Biochemist: The target is an actinomycete protein with a CdiI immunity protein domain, and the binder is an 85-residue minibinder.

Target: MHTQITYLASSYFHQDYDLEADSPLGVVELFRESEEPATAQALAAEITTLLASPDATEDRLAEIWLDEAQAAYDPRRDGVSVRDWLSQVAGALS

Starting binder: SEEEEEEKRERLELRKKIIERLLEFLRKNIDKVPENEKQDFVLRYAFRILKLILEAMDEADPEEYKELIEYYEELKKIVDEVKAQ

Structure prediction before any mutation:
Amino acid sequence: MHTQITYLASSYFHQDYDLEADSPLGVVELFRESEEPATAQALAAEITTLLASPDATEDRLAEIWLDEAQAAYDPRRDGVSVRDWLSQVAGALS
Amino acid sequence: SEEEEEEKRERLELRKKIIERLLEFLRKNIDKVPENEKQDFVLRYAFRILKLILEAMDEADPEEYKELIEYYEELKKIVDEVKAQ
């Protein structure tokens, strides 16, 4: 189970995430500002571990982000792979 | 086993955190939604939050039911407020 990714996706990237911020990375910034530093650190670590996995194909990452974690934001509509999106999220939390 | 109990606790805490954050989102943003759209807006999240509450109750100890019922009561209050309009 990807606990921290699921929390971000389900709680912040719900269907009306554009009410929360002006951009997807703006929502990640809101997460960082709203949550405890330990929570942001745990999310970044979970992402880093996931992306290092030999099983982390683009299809598997999309399944985790969109289907399992129930995110309403699909980065591929912006021409950004789910892999690159998750990398951007981890970078923004550093 | 201790591992299964710890995983169950982790899922329970995750669901509670999501419930709390979505309730906060509803309360902070309902005034930004046009009056004629407020009921549909709230009901979409009500179904999601209620599902999370029920899943949490399936794994919670009885001592934890009071907190989960309080989430339900908070949700119901929000729903009732938009229906009273």
């Amino acid at each position: 189970m990807h606990t921290q990714i699921t929390y971000l996706a389900s709680s912040y990237f719900h269907q009306d995430y554009d009410l929360e911020a002006d951009s997807p990375l703006g929502v990640v910034e809101l997460f960082r500002e709203s949550e405890e530093p330990a929570t942001a650190q745990a999310l970044a670590a979970e992402i880093t571990t996931l992306l290092a996995s030999p099983d982390a194909t683009e299809d598997r990452l999309a399944e985790i982000w969109l289907d399992e974690a129930q995110a309403a934001y699909d980065p591929r509509r912006d021409g950004v792979s789910v892999r690159d999106w998750l990398s951007q999220v981890a970078g923004a939390l550093s | 086993s201790e591992e299964e109990e710890e995983e169950k606790r982790e899922r329970l805490e995750l669901r509670k955190k999501i419930i709390e954050r979505l309730l906060e989102f509803l309360r902070k943003n309902i005034d930004k939604v046009p009056e004629n759209e407020k009921q549909d807006f709230v009901l979409r999240y009500a179904f999601r939050i209620l599902k999370l509450i029920l899943e949490a109750m399936d794994e919670a100890d009885p001592e934890e039911y009071k907190e989960l019922i309080e989430y339900y009561e908070e949700l119901k209050k929000i729903v009732d407020e938009v229906k009273a309009q």

How does it sit?

Structural biologist: Binder helix 1 runs E10, L14, K17 and I18 along the target's M1, T3, T6, Y7 and S10. Further on, its R21, L22 and F25 cover target residues from S11 to E20. From helix 2, F41, R44 and Y45 converge on target D16 and its loop. All structures and affinity effects here are computed, so take them as plausible guesses rather than measurements.

Biochemist: The first candidate has L to A at position 14, R to S at 21 and F to L at 25. The originals touch target T3, T6 and Y7; S11, Y12 and E20; and H14, L19 and E20, respectively.

Structural biologist: This is expected to reduce affinity greatly, and no reliable pose emerges. Shrinking all three probably removes too much packing and polar bonding.

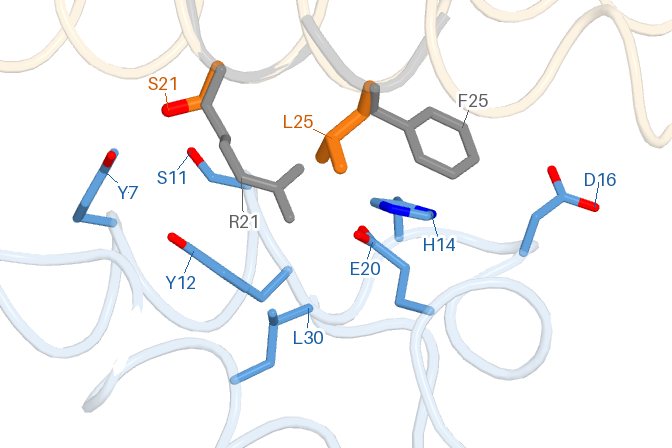
R21S and F25L overlaid on the incumbent's pose near target Y12, H14 and E20, with old side chains gray, new ones orange and target residues blue. The close-ups each come from a single predicted structure, whose polar contacts are dashed; the discussion ignores those that don't recur across predictions.

Biochemist: What about E to R at 6, K to R at 17 and I to A at 19? Only K17 has a steady contact, with target Y7.

Structural biologist: It is predicted to bind more tightly and becomes the incumbent. R17 keeps target Y7 and adds a hydrogen bond to Q4. Arginine's longer reach may help, though the other mutations could contribute.

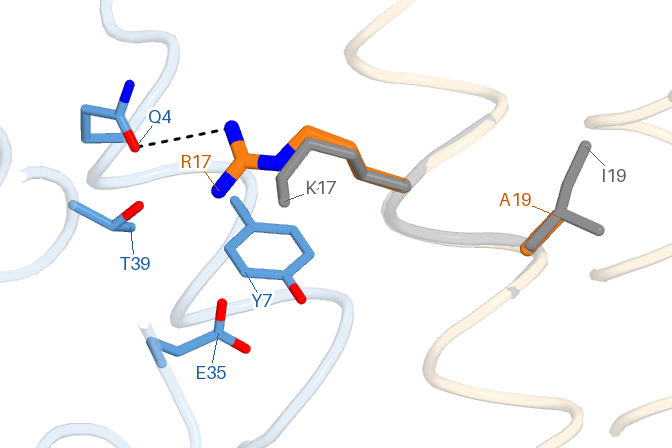
K17R and I19A, with target Q4 and Y7.

Biochemist: Now R to K at 17, L to Q at 22, F to Y at 25 and R to K at 48. R17 meets target Q4 and Y7, L22 lies against S11 and H14, F25 covers H14, L19 and E20, and R48 grazes S10 and H14.

Structural biologist: That is far inferior by the score. Q22 hydrogen-bonds to the target's S10 backbone and K48 to Q15, but K17 loses Q4 and Y25 loses L19. The new bonds apparently cannot replace hydrophobic packing.

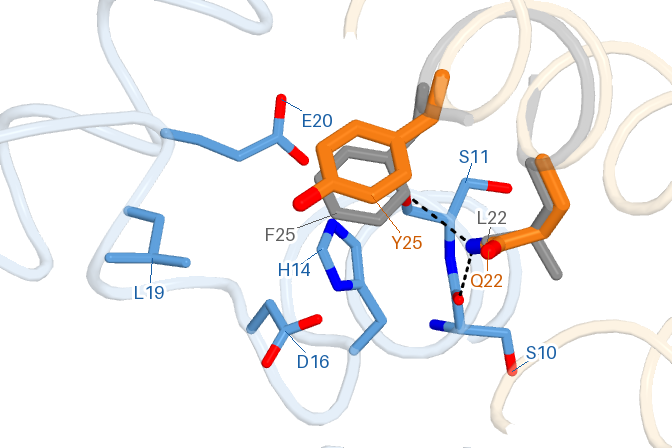
F25Y and L22Q, with target S10, H14 and L19.

Biochemist: And L to V at 14, Y to L at 45 and R to L at 48? L14 rests on target T3, T6 and Y7, Y45 hydrogen-bonds to H14 and D16, and R48 is peripheral.

Structural biologist: Predicted binding is much weaker, with no dependable placement. Leucine cannot supply tyrosine's hydrogen bonds, and valine has less reach than leucine; either could matter.

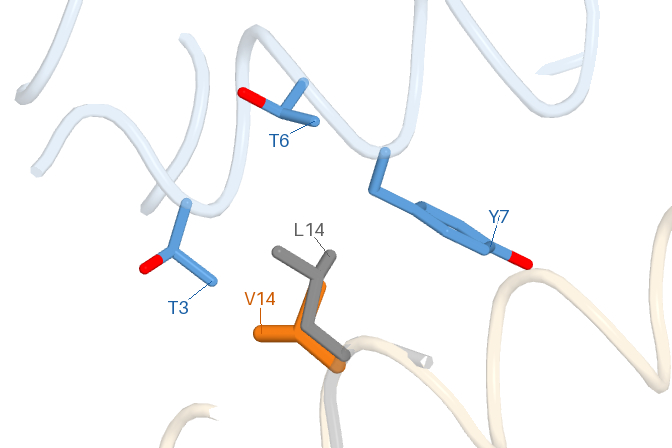
L14V overlaid on the incumbent's pose, with target T3, T6 and Y7.

Biochemist: Take R to Q at 21, F to W at 25 and Y to R at 45. R21 pairs with target E20, while both rings lie against target H14.

Structural biologist: Expected affinity falls sharply. The binder sits differently, with Q21 at target H14 and Q15, W25 at S10, and R45 at Y7 and S10. The original arrangement seems to depend on some of the replaced residues.

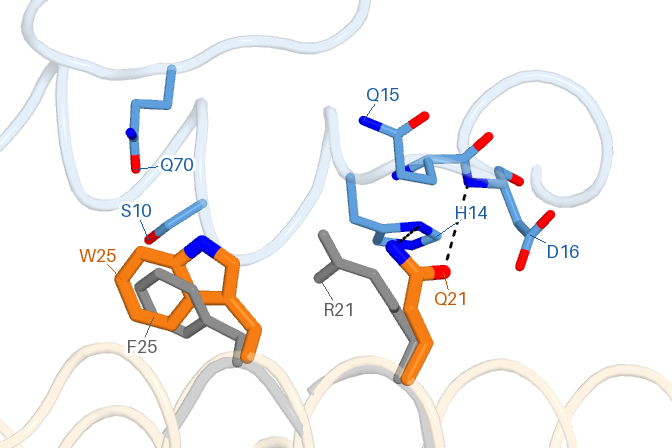
R21Q and F25W, binders superimposed, with target S10, H14 and Q15.

Biochemist: Suppose R to H at 21, N to P at 29, F to L at 41 and Y to R at 45. R21 bonds to target S11, Y12 and E20, N29 brushes L19, F41 touches D16 and L19, and Y45 holds H14 and D16.

Structural biologist: It is predicted to bind far more weakly. H21 keeps its packing but loses the bonds to target Y12 and E20. R45 forms a salt bridge with target D16 but gives up H14. Those losses may explain it, and proline may also distort helix 1.

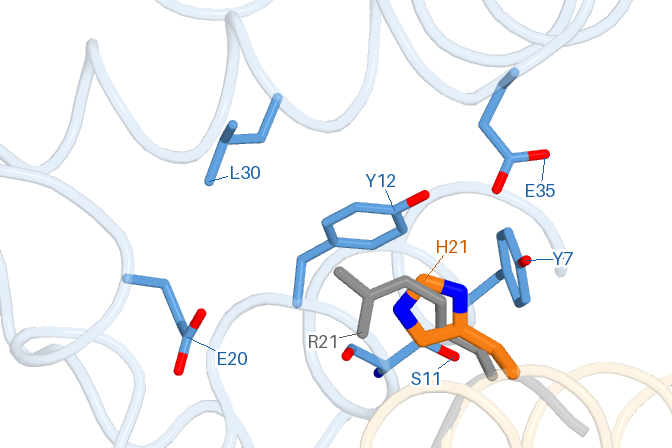
R21H, with target S11, Y12 and E20.

Biochemist: Next is R to H at 17, R to W at 21, L to Y at 22 and F to R at 25. These face target Q4 and Y7, then the stretch from S11 to E20.

Structural biologist: By the score, it is greatly inferior. H17 bonds to target Y7, Y22 to the S10 backbone and R25 to E20, but W21 only packs, and Y45 loses its hydrogen bonds to D16. The bulkier rings may disturb the fit.

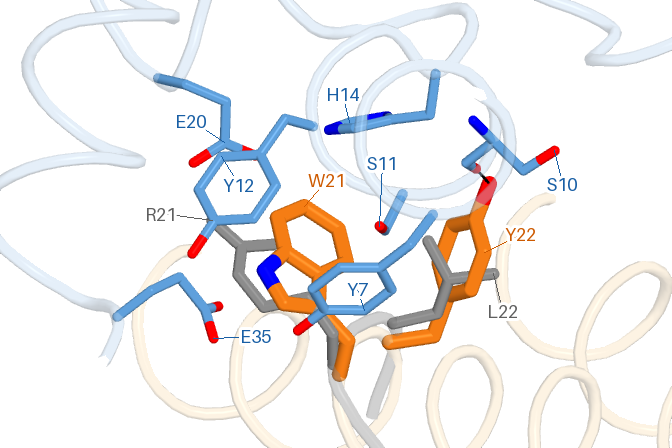
R21W and L22Y, with target S10, Y12 and H14.

Biochemist: How about R to Y at 11, F to L at 41, F to K at 47 and Y to I at 71? Only F41 has steady contacts, with target D16 and L19.

Structural biologist: These are expected to enhance affinity and pass into a new incumbent. L41 just skims target D16, and R17 loses Q4, but binder K32 now hydrogen-bonds to the target's L19 backbone and V33 packs against L19. A smaller residue at 41 may let them approach, though no mutation is isolated.

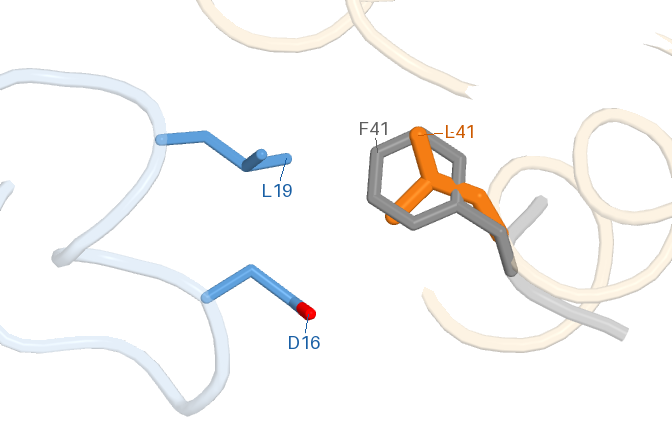
F41L, with target D16 and L19.

Biochemist: Consider L to M at 14, R to Y at 17, L to F at 41 and R to Y at 44. L14 and R17 share target Y7, L41 skims D16, and R44 forms a salt bridge with D16.

Structural biologist: A large loss of affinity is predicted. Y17 keeps target Y7, M14 leaves it, and Y44 trades the salt bridge for Q15. K32 and V33 lose target L19, which fits phenylalanine at 41 obstructing them, without proving it.

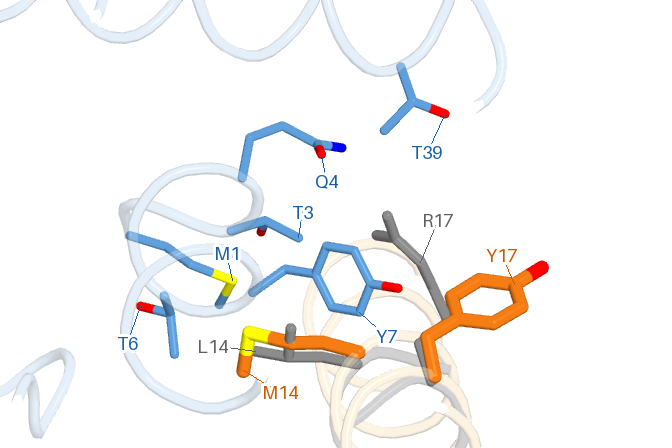
L14M and R17Y, with target T3, T6 and Y7.

Biochemist: Then L to F at 14, I to L at 18, F to M at 25 and R to E at 44? L14 and I18 cover target T6, Y7 and S10, while F25 and R44 both reach D16.

Structural biologist: The candidate is far inferior by the score and has no trustworthy pose. Glutamate would probably repel target D16, and the reshaped hydrophobic residues may fit poorly.

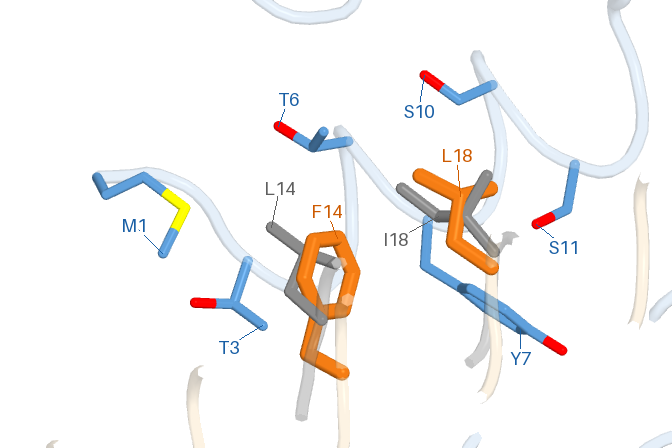
L14F and I18L, with target T6, Y7 and S10.

Biochemist: Here are R to K at 21, F to L at 25, K to E at 32 and R to H at 44. R21 pairs with target E20, F25 spans the H14 loop, K32 bonds to L19, and R44 pairs with D16.

Structural biologist: It is predicted to bind more weakly. K21 keeps target Y12 but pairs with E35, L25 touches only E20, and E32 loses contact. H44 hydrogen-bonds to target D16, while Y45 releases it. New bonds from binder K28 and N29 to target E20 may soften the loss.

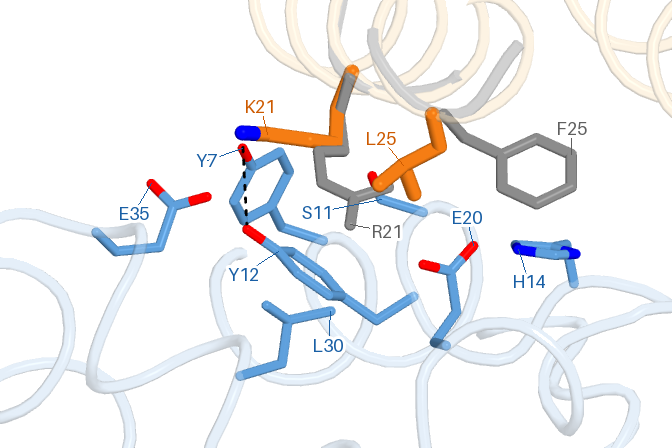
R21K and F25L, with target Y12, E20 and E35.

Biochemist: What of R to Y at 17, I to P at 18, L to H at 22 and R to H at 44? Between them, the originals meet target Y7, S10, S11, H14 and D16.

Structural biologist: Affinity is expected to drop steeply, and the placement is uncertain. Proline in mid-helix is a likely contributor, since it breaks backbone hydrogen bonding.

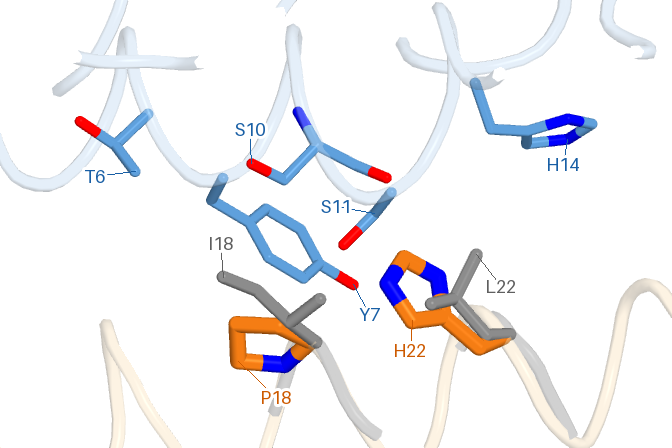
L22H and I18P overlaid on the incumbent's pose, with target Y7, S10 and H14.

Biochemist: Another has R to G at 21, L to R at 22, R to K at 44 and Y to D at 45. R21 and L22 flank target S11; R44 and Y45 hold target D16.

Structural biologist: This is much inferior by the score, with no convincing pose. Glycine removes arginine's bonds, and aspartate would put like charge beside target D16, both plausible costs.

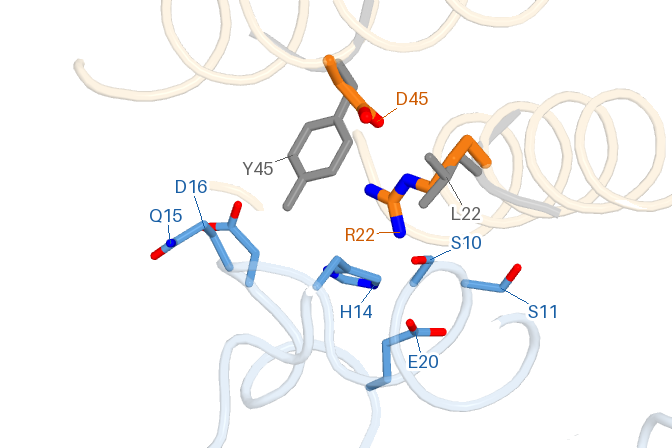
Y45D and L22R overlaid on the incumbent's pose, with target S11, H14 and D16.

Biochemist: And R to K at 17, R to Y at 21, R to E at 27 and L to F at 41? R17 touches target Y7, R21 bonds to S11, Y12 and E20, R27 has no steady partner, and L41 grazes D16.

Structural biologist: They are expected to reduce affinity. The binder adopts another pose, with K17 and Y21 at target D16, and F41 at M1, T3 and T6. Losing R21's bonds may free it to move.

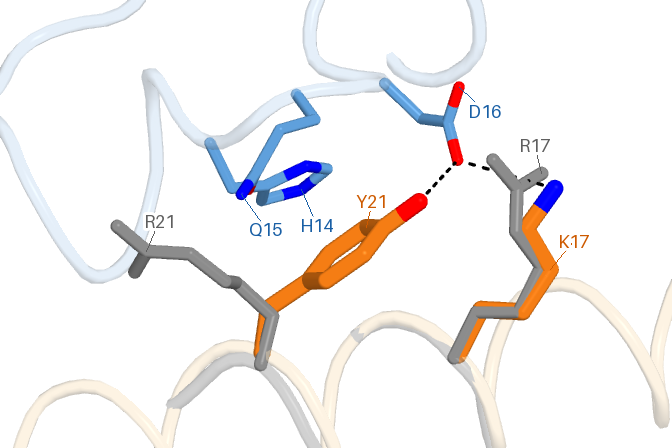
R21Y and R17K, binders superimposed, with target H14, Q15 and D16.

Biochemist: Now L to A at 22, K to H at 32, R to K at 44 and R to H at 48. L22 meets target S11 and H14, K32 meets L19, R44 meets D16, and R48 brushes H14.

Structural biologist: Much weaker binding is predicted. The pose slips, bringing A22 to target Y7 and H48 to E35, while K44 has no steady partner. The loosened hold on the target's loop probably outweighs those additions.

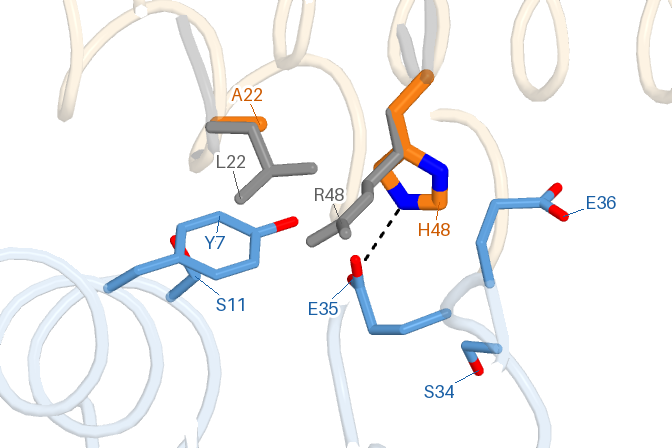
L22A and R48H, binders superimposed, with target Y7, S11 and E35.

Biochemist: What happens with L to G at 14, L to A at 22 and N to F at 29? The leucines cover target T6, Y7, S11 and H14; N29 skims L19 and E20.

Structural biologist: Expected affinity is far lower. The binder shifts, and G14 and A22 lose contact. F29 lies against target L19 and E20, but K32 and V33 leave L19. One added ring seemingly cannot offset the missing leucines.

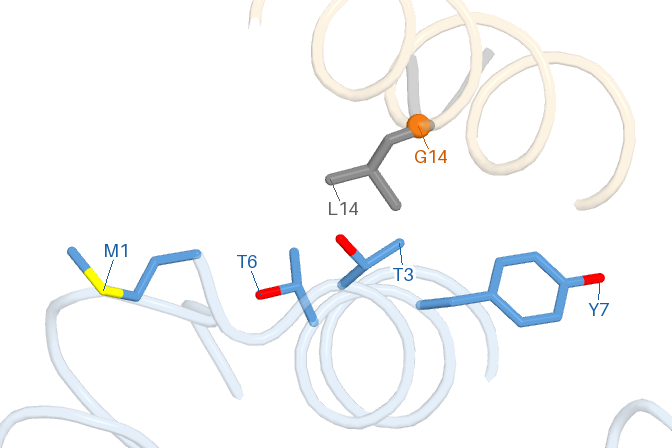
L14G, with target T3, T6 and Y7.

Biochemist: Take R to Y at 17, L to Y at 22, F to Q at 25 and Y to F at 45. R17 touches target Y7, and the others surround target H14.

Structural biologist: It is predicted to bind much more weakly, without a settled pose. Losing F25's ring and Y45's hydroxyl could undo both packing and hydrogen bonding there.

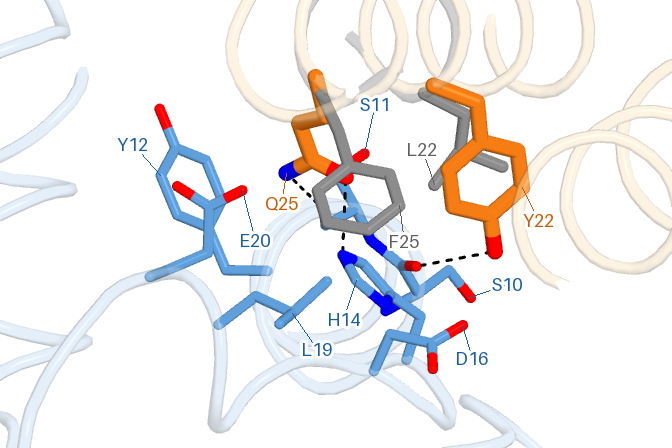
F25Q and L22Y, with target S11, H14 and L19.

Biochemist: And D to N at 31, Q to K at 39 and L to Q at 43? None steadily touches the target.

Structural biologist: Predicted affinity is essentially unchanged, so the incumbent stays. The replacements make no steady contacts either, which probably explains it.

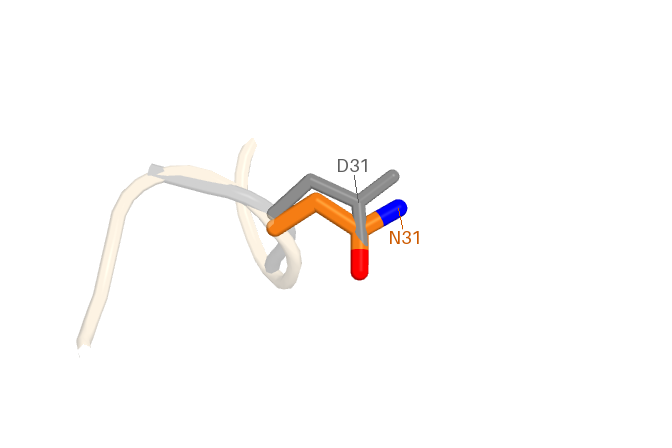
D31N, with no target residue close enough to draw.

Biochemist: Which design is best overall?

Structural biologist: The incumbent carrying E6R, R11Y, K17R, I19A, F41L, F47K and Y71I. It is superior to the start by the score, with a confidently predicted interface.

Final binder: SEEEEREKREYLELRKRIAERLLEFLRKNIDKVPENEKQDLVLRYAKRILKLILEAMDEADPEEYKELIEIYEELKKIVDEVKAQ

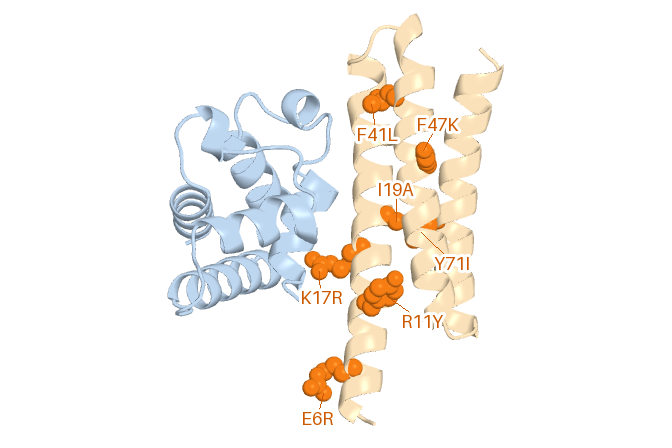
The final complex, target pale blue and binder pale orange, with side chains that differ from the start as orange spheres.

Biochemist: So what does this target want?

Structural biologist: The predictions favor aliphatic residues at binder positions 14, 18 and 22, against target T6, Y7, S10, S11 and H14, with arginine at 17 over Y7. They favor R21 for bonding to target S11, Y12 and E20, and F25 for covering H14 through E20. Binder R44 and Y45 supply a positive charge and a hydrogen-bonding ring at target D16, while K32 and V33 reach target L19, perhaps helped by leucine at 41.

They disfavor shrinking or enlarging the core contact residues, prolines in helix 1, and acidic side chains facing target D16. Since the mutations come in groups, each preference remains an inference.